The antibody Fv covered a surface of the ribosome-associated translation inhibitor RaiA, from a Candidatus Woesearchaeota archaeon, made mostly of β-strands and adjoining loops. Every structure and binding effect described here was predicted by computation, not measured.

Target: MKTDEIKFVGMDLLNDVEKETINKLSTEYFDRIKRALNNLTEMIVITKIYGDTGKPDKRKKYDIHIKASSPNHIFTSTRAADWDIARTMHKACNECLAQIEHKLHTHDQRPKGLTRYPQRRRSHK

Starting Fv: VH: EVKLVESGGGLVQPGGSLKLSCATSGFTFSDNYMYWVRQNSEKRLEWVAFIKYDGKYKFYADIVKGRFTISRDNAKNTLYLQMSRLKSEDTAMYYCTRNNSNSNTETVGLGTFVDWGQGTLVTVSA VL: DIQMTQTTSSLSASLGDRVTISCRASQDISGSLNWYQQKPDGTVKLLIFYADFLLSGVPSRFSGSGSGTDYSLTISNLEQEDIATYFCQQSNSYGVTFGGGTKLEIL

The two are predicted to dock like this:
Amino acid sequence: MKTDEIKFVGMDLLNDVEKETINKLSTEYFDRIKRALNNLTEMIVITKIYGDTGKPDKRKKYDIHIKASSPNHIFTSTRAADWDIARTMHKACNECLAQIEHKLHTHDQRPKGLTRYPQRRRSHK
Amino acid sequence: EVKLVESGGGLVQPGGSLKLSCATSGFTFSDNYMYWVRQNSEKRLEWVAFIKYDGKYKFYADIVKGRFTISRDNAKNTLYLQMSRLKSEDTAMYYCTRNNSNSNTETVGLGTFVDWGQGTLVTVSA
Amino acid sequence: DIQMTQTTSSLSASLGDRVTISCRASQDISGSLNWYQQKPDGTVKLLIFYADFLLSGVPSRFSGSGSGTDYSLTISNLEQEDIATYFCQQSNSYGVTFGGGTKLEIL
């Protein structure tokens, strides 16, 4: 069964600590994104690095995109960039979650165990 | 080696039906989302349909919805496209494609066509 | 429905040249842009995915760039085997769409 697998692009440019950070945060956010999107078919984490890694005193800047797909919807967060990889990953995942909530109108205020009920929403077609 | 081999194309009159097959080997078919993509005489490429690896979800281009049915037989490693009520604008070379790489370190997403068959020609003509 | 435009349908260049093929989307596609090569015999291969990632086995003289709505494929140091038609394709929607193609000929 391969429906829930997290996929990664651009990991070859990351060191072991950076890879571990991305893997840990991906797992933590995957559960939230899967619940928000329902029937998630894949989540892709795309990491790009800016800056000349061969020069002294150059800071790496990370750019992280999240592409979350279900049979009916695709959401892509593209705005997260930062010099700290964990902060960049948090920004990317939260942008993705915000897009899902906006489109699917899945906001709720439930205590643990309550079932969400539908909210009226505007068409955005 | 990844192989995708389409068959079942031919000449058919408008309103007719055809069933295309795509025999596959060299990869784990049941792990792959599968697609049909077509190329018309003007060389324009159009996606036609895709099917989830377990066959439980199917999605179609609007222009074929209701007329075409994608299906798969994971025991035979074969993808199918049942085409009905064919129109002249359905004339095209039909390609079978998959979106997964065999590489463990290289991932492409849904809607990216990694491997393509040679195609099978469908001609709809009165 | 996201329309993909390759305004240059045909392009001629010399061996060793550097060429750039452009692709424009009708709306922001967030880097979900692929490039394909179709050889004259009809064989299609994926070259580049997600705008600028090169598929394993594709020569490094191929590169992709772009964001938002504007994307390009660059081929440096053209070789005879690069005679082909090049298609861009967006995957930012389930109704994926292709550009009209750019046919490259070597003089």
């Amino acid at each position: 069964m391969k429906t829930d697998e997290i996929k990664f692009v651009g990991m070859d440019l990351l060191n072991d600590v950076e890879k571990e950070t991305i893997n840990k945060l991906s797992t933590e956010y995957f559960d939230r994104i899967k619940r928000a999107l329902n029937n998630l078919t894949e989540m892709i984490v795309i990491t790009k690095i800016y800056g000349d890694t061969g020069k002294p005193d150059k800071r790496k800047k990370y750019d992280i995109h999240i592409k979350a797909s279900s049979p009916n919807h695709i959401f892509t967060s593209t705005r997260a960039a930062d010099w700290d990889i964990a902060r960049t990953m948090h920004k990317a995942c939260n942008e993705c979650l915000a897009q899902i909530e906006h489109k699917l109108h899945t906001h709720d205020q439930r205590p643990k165990g309550l079932t969400r009920y539908p909210q009226r929403r505007r068409s955005h077609k | 080696e990844v192989k995708l081999v389409e068959s079942g194309g031919g000449l058919v009159q408008p309103g007719g039906s055809l069933k295309l097959s795509c025999a596959t080997s060299g990869f784990t078919f049941s792990d792959n989302y599968m697609y049909w993509v077509r190329q018309n005489s003007e060389k324009r490429l159009e996606w036609v349909a895709f099917i989830k690896y377990d066959g439980k979800y199917k999605f179609y281009a609007d222009i074929v919805k209701g007329r075409f049915t994608i299906s798969r037989d994971n025991a035979k490693n074969t993808l199918y496209l049942q085409m009905s009520r064919l129109k002249s604008e359905d004339t095209a070379m039909y390609y079978c494609t998959r979106n997964n790489s065999n590489s463990n370190t290289e991932t492409v997403g849904l809607g990216t066509f990694v491997d393509w068959g040679q195609g099978t020609l469908v001609t709809v003509s009165a | 429905d996201i329309q993909m435009t390759q305004t240059t349908s045909s392009l001629s260049a010399s061996l060793g040249d550097r060429v750039t093929i452009s692709c424009r989307a009708s709306q922001d596609i967030s880097g979900s842009l692929n490039w394909y090569q179709q050889k004259p015999d009809g064989t299609v291969k994926l070259l580049i995915f997600y705008a600028d990632f090169l598929l394993s086995g594709v020569p490094s003289r191929f590169s992709g760039s772009g964001s938002g709505t504007d994307y390009s494929l660059t081929i440096s140091n053209l070789e005879q085997e690069d005679i082909a038609t090049y298609f861009c394709q967006q995957s930012n929607s389930y109704g994926v769409t292709f550009g009209g193609g750019t046919k490259l000929e070597i003089l």

Numbering is sequential along each chain. Each mutant was compared with the parent, the best design up to that point.

## Heavy-chain G109->H

G109, in CDR-H3, lay just within reach of target E42 and I44. With histidine there, predicted binding was reduced. The complex could not be modelled reliably, so a lack of room for the ring is only a guess.

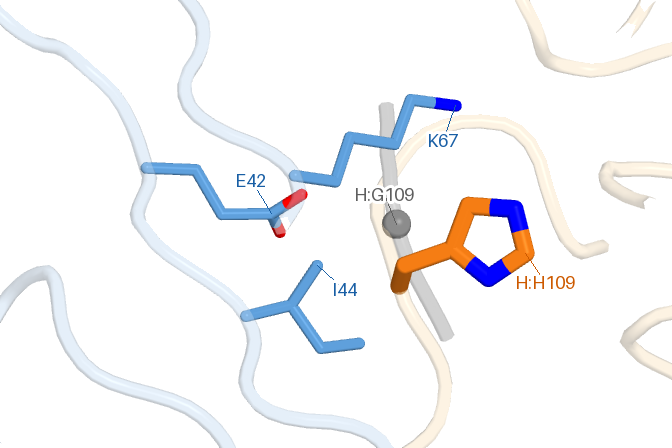
Heavy-chain G109->H near target E42, I44 and K67, with the old side chain gray, the new one orange and target residues blue. These views use one predicted model apiece and draw its polar contacts as dashes; the text follows the consensus of the predictions, so the two can differ.

## Heavy-chain Y33->L

Y33, in CDR-H1, only grazed target T41. The leucine mutant underperformed badly in silico. Its placement was uncertain, and the tyrosine's faint contact did not explain so large a loss.

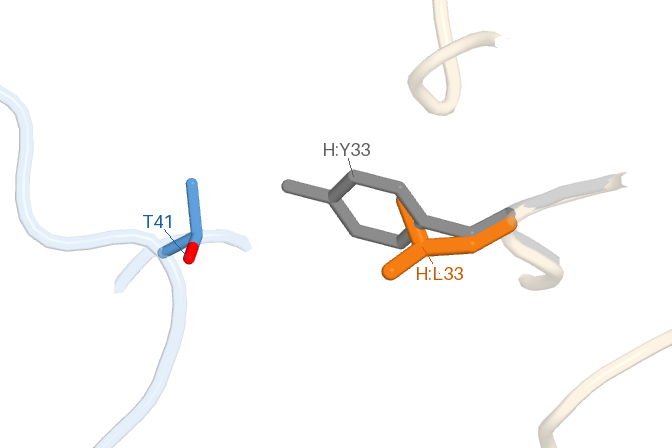
Heavy-chain Y33->L, laid onto the parent's pose, beside target T41.

## Light-chain Y94->N

Y94, in CDR-L3, hydrogen-bonded to the backbone of target S70 and rested against S70, P71, N72 and I74. The substitution was predicted to be beneficial, and the mutant became the parent. N94 bonded to the backbones of both S70 and P71 and still lay against P71. The pose shifted, and light-chain S32 gained a hydrogen bond to target K67. A compact amide probably suited this loop's exposed backbone better than a bulky ring.

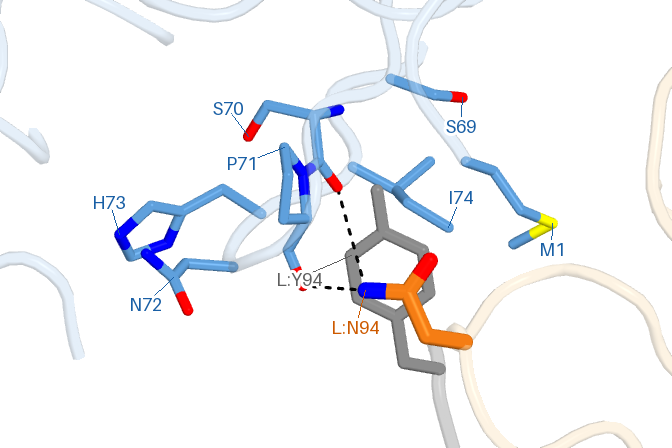
Light-chain Y94->N beside the target stretch from S69 to I74.

## Light-chain D52->L

D52, in CDR-L2, formed a salt bridge with target K48. This mutant was expected to be a much weaker binder. Leucine touched K48 but could not pair with its charge, and light-chain F53 lost contact with that lysine. A new hydrogen bond from light-chain N92 to target T76 apparently did not compensate.

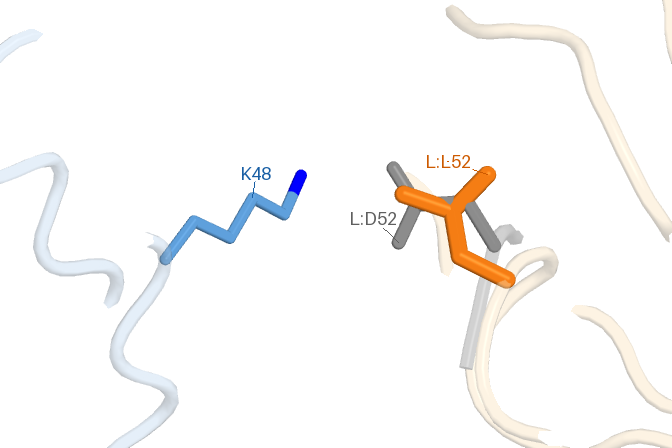
Light-chain D52->L beside target K48.

## Heavy-chain V108->G

V108, in CDR-H3, had no stable contact with the target. Predicted binding was greatly improved, and the glycine was carried forward. The backbone of G108 hydrogen-bonded to target K7 in a shifted pose. Heavy-chain N99 also bonded to K7, heavy-chain K52 paired with target E5, and heavy-chain S103 settled against target F8, although heavy-chain T107 lost its packing against K7. Removing the branched side chain probably let the loop close around the lysine.

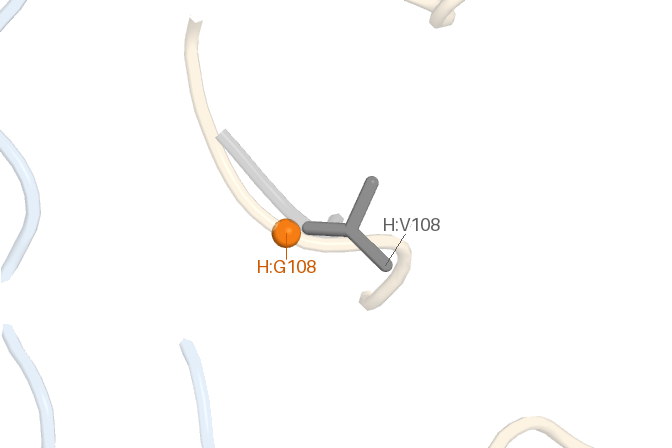
Heavy-chain V108->G, with no target residue near enough to be drawn.

## Heavy-chain E106->T with light-chain D52->W, F53->I and N92->W

Heavy-chain E106 lay against target V9 and G10 and bonded to the backbone from G10 to D12, close to D12's like charge. Light-chain D52 paired with target K48, F53 covered target V9, G10, I46 and K48, and N92 brushed target K67, I74 and T76. The mutant was far inferior by the score and had no dependable pose. Removing the D52 charge again may have contributed, but no substitution could be singled out.

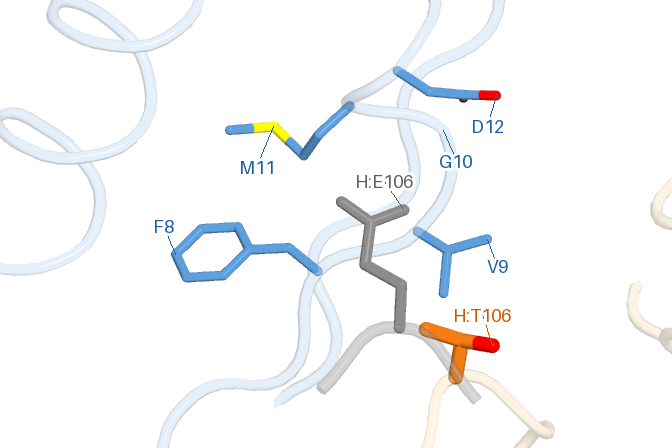
Heavy-chain E106->T beside target F8 through D12.

## Heavy-chain N99->S, N102->K and L110->Y with light-chain S93->N

In CDR-H3, N99 hydrogen-bonded to target K7 and N102 skimmed it, while L110 lay against target T41 and E42 and bonded to E42 through its backbone. Light-chain S93 grazed target I74. Together the substitutions were predicted to be strongly deleterious.

K102 gained a salt bridge to target D4 and a backbone bond to K7, and N93 changed little. However, S99 lost hold of K7, and Y110 kept only the backbone bond. Heavy-chain T107 also lost a bond to K7, heavy-chain K52 its pairing with target E5, and light-chain N94 its packing against target P71. These scattered losses probably outweighed the gains.

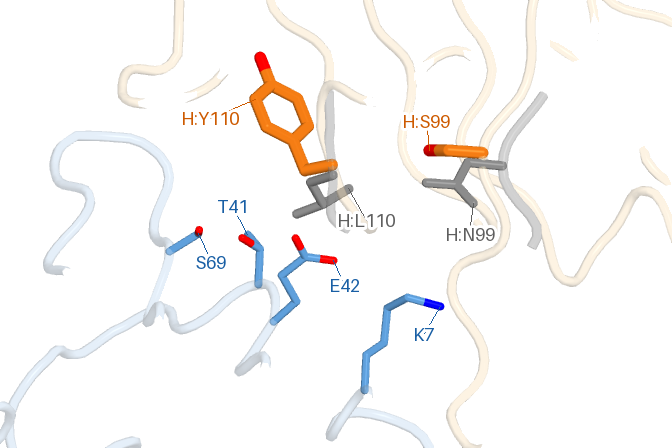
Heavy-chain L110->Y and N99->S with target K7, T41, E42 and S69.

## Heavy-chain S103->P and E106->N with light-chain S91->N and G95->S

Heavy-chain S103 touched target F8, and E106 bonded to the target backbone from G10 to D12. In CDR-L3, S91 held target K67 through both backbone and side chain, while G95 had no lasting contact. The mutant outperformed the parent in silico and replaced it.

P103 stayed against F8 and added a backbone-to-backbone hydrogen bond. N106 kept the bond to G10 without placing a negative charge near D12. N91 retained only the backbone bond to K67, and S95 remained uninvolved. Heavy-chain Y53 and T105 gained bonds to target D4 and K7, respectively. A stiffer loop and less repulsion were plausible causes, but neither was tested alone.

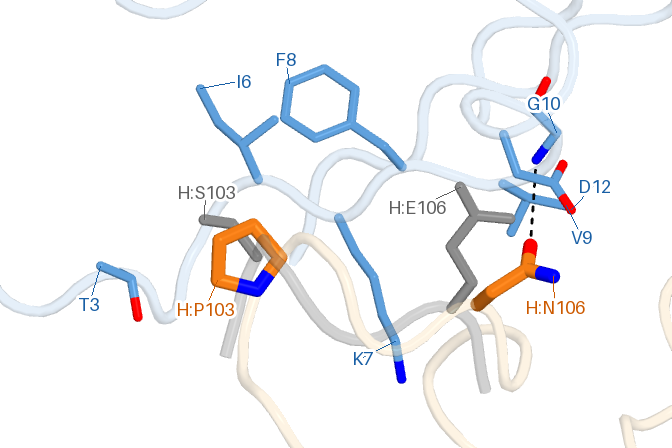
Heavy-chain E106->N and S103->P near target I6 through G10 and D12.

## Heavy-chain G108->V

G108 bonded to target K7 through its backbone. Restoring valine reduced predicted binding. V108 hardly reached K7, heavy-chain N99 and N100 lost their bonds to it, and heavy-chain P103 lost its backbone bond to target F8. This supported the idea that glycine let the whole loop seat itself.

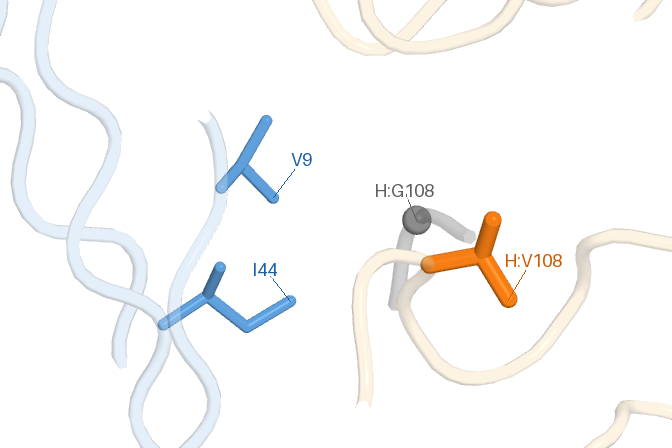
Heavy-chain G108->V near target V9 and I44.

## Light-chain N94->D

N94 bonded to the backbones of target S70 and P71. The aspartate mutant underperformed by a wide margin in silico. D94 only skimmed the target loop, and heavy-chain T105 lost its bond to target K7. The likely reason was that asparagine, like tyrosine, can donate a hydrogen bond to a backbone carbonyl, whereas charged aspartate cannot.

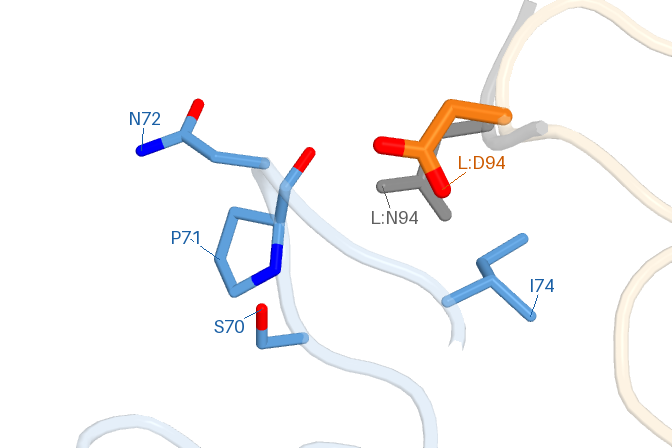
Light-chain N94->D beside target S70, P71, N72 and I74.

## Heavy-chain Y33->V

Y33 lightly touched target T41 and E42. The substitution was predicted to be neutral and was not kept. V33 made no persistent contact. Heavy-chain K52 gained a bond to the backbone of target T41, while heavy-chain L110 lost its packing there. The ring thus seemed dispensable in this parent, and the contacts did not show why leucine had fared so poorly in an earlier one.

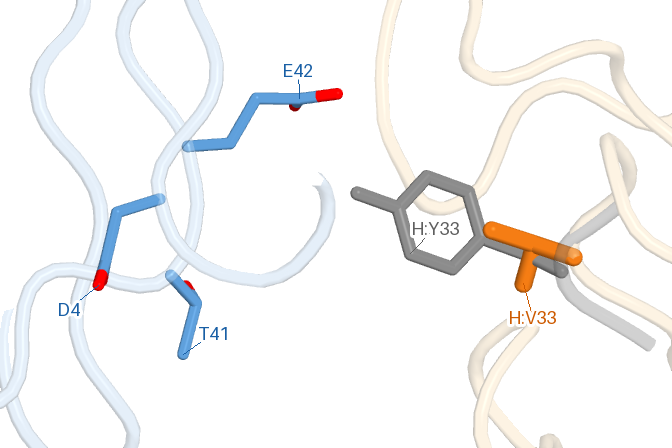
Heavy-chain Y33->V near target D4, T41 and E42.

## Heavy-chain P103->A and G109->P with light-chain S30->T and S32->R

Heavy-chain P103 touched and bonded to target F8, and G109 grazed target K7, E42 and I44. In CDR-L1, S30 lay against target T76 and S32 bonded to target K67. Predicted binding was sharply reduced, and no trustworthy pose emerged. An altered CDR-H3 backbone or an arginine facing K67 could have been responsible, but the effects were inseparable.

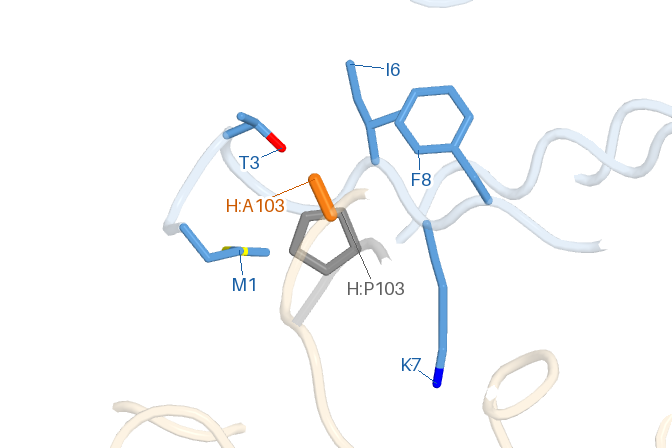
Heavy-chain P103->A near target M1, T3, I6, K7 and F8.

## Heavy-chain S101->K

S101, in CDR-H3, made marginal contact with target D4. Predicted binding was essentially unchanged, so the parent stayed. K101 formed a salt bridge with D4, but the pose shifted and heavy-chain T105 lost its bond to target K7. Gain and loss may have cancelled.

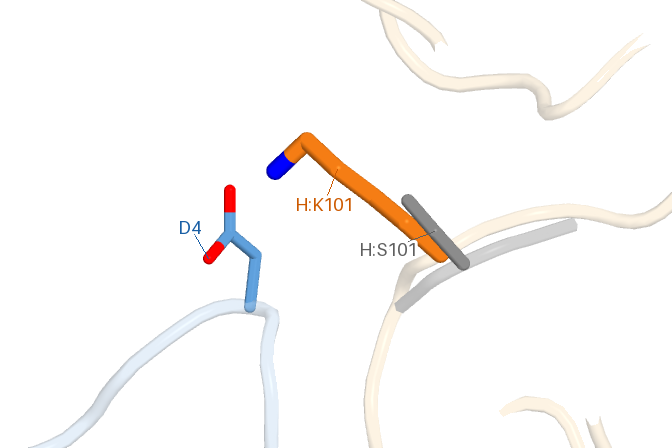
Heavy-chain S101->K beside target D4.

## Light-chain Y50->F

Y50, in CDR-L2, rested against target I46 and H65 and hydrogen-bonded to H65. The mutant was inferior by the score and was set aside. F50 contacted target V9, I44, I46 and K67 but no longer held H65, suggesting that the hydroxyl mattered more than the added packing.

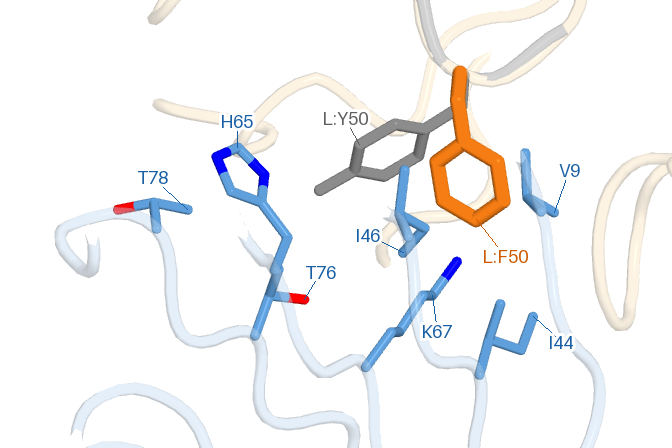
Light-chain Y50->F among target V9, I44, I46, H65 and K67.

## What the predictions favored

The best design carried heavy-chain S103->P, E106->N and V108->G with light-chain S91->N, Y94->N and G95->S. Its interface was modelled confidently, and it was expected to be a much stronger binder than the starting Fv.

Final Fv: VH: EVKLVESGGGLVQPGGSLKLSCATSGFTFSDNYMYWVRQNSEKRLEWVAFIKYDGKYKFYADIVKGRFTISRDNAKNTLYLQMSRLKSEDTAMYYCTRNNSNPNTNTGGLGTFVDWGQGTLVTVSA VL: DIQMTQTTSSLSASLGDRVTISCRASQDISGSLNWYQQKPDGTVKLLIFYADFLLSGVPSRFSGSGSGTDYSLTISNLEQEDIATYFCQQNNSNSVTFGGGTKLEIL

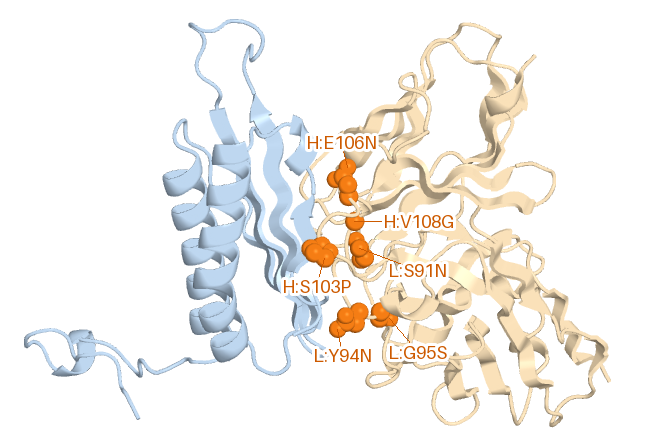
The final complex, with the target pale blue, the binder pale orange and side chains that differ from the start as orange spheres.

The predictions favored surrounding target K7 with neutral hydrogen-bond partners: the side chains of heavy-chain N99, T105 and T107 and the backbones of N100 and G108, with glycine at 108 specifically preferred. Heavy-chain P103, N106 and L110 held target F8, G10 and E42, though their individual worth was not isolated.

In the light chain, they favored an acid at 52 for target K48, a tyrosine hydroxyl at 50 for target H65, and a small neutral donor at 94 for the target's S70–P71 backbone. Light-chain F49 and F53 covered the hydrophobic patch around target V9, while S32 and N91 bonded to target K67.

They disfavored losing the light-chain 52 charge, an acid at light-chain 94, leucine at heavy-chain 33, and added bulk at heavy-chain 108 or 109. New salt bridges to target D4 brought no predicted gain in mutants that also lost bonds to K7.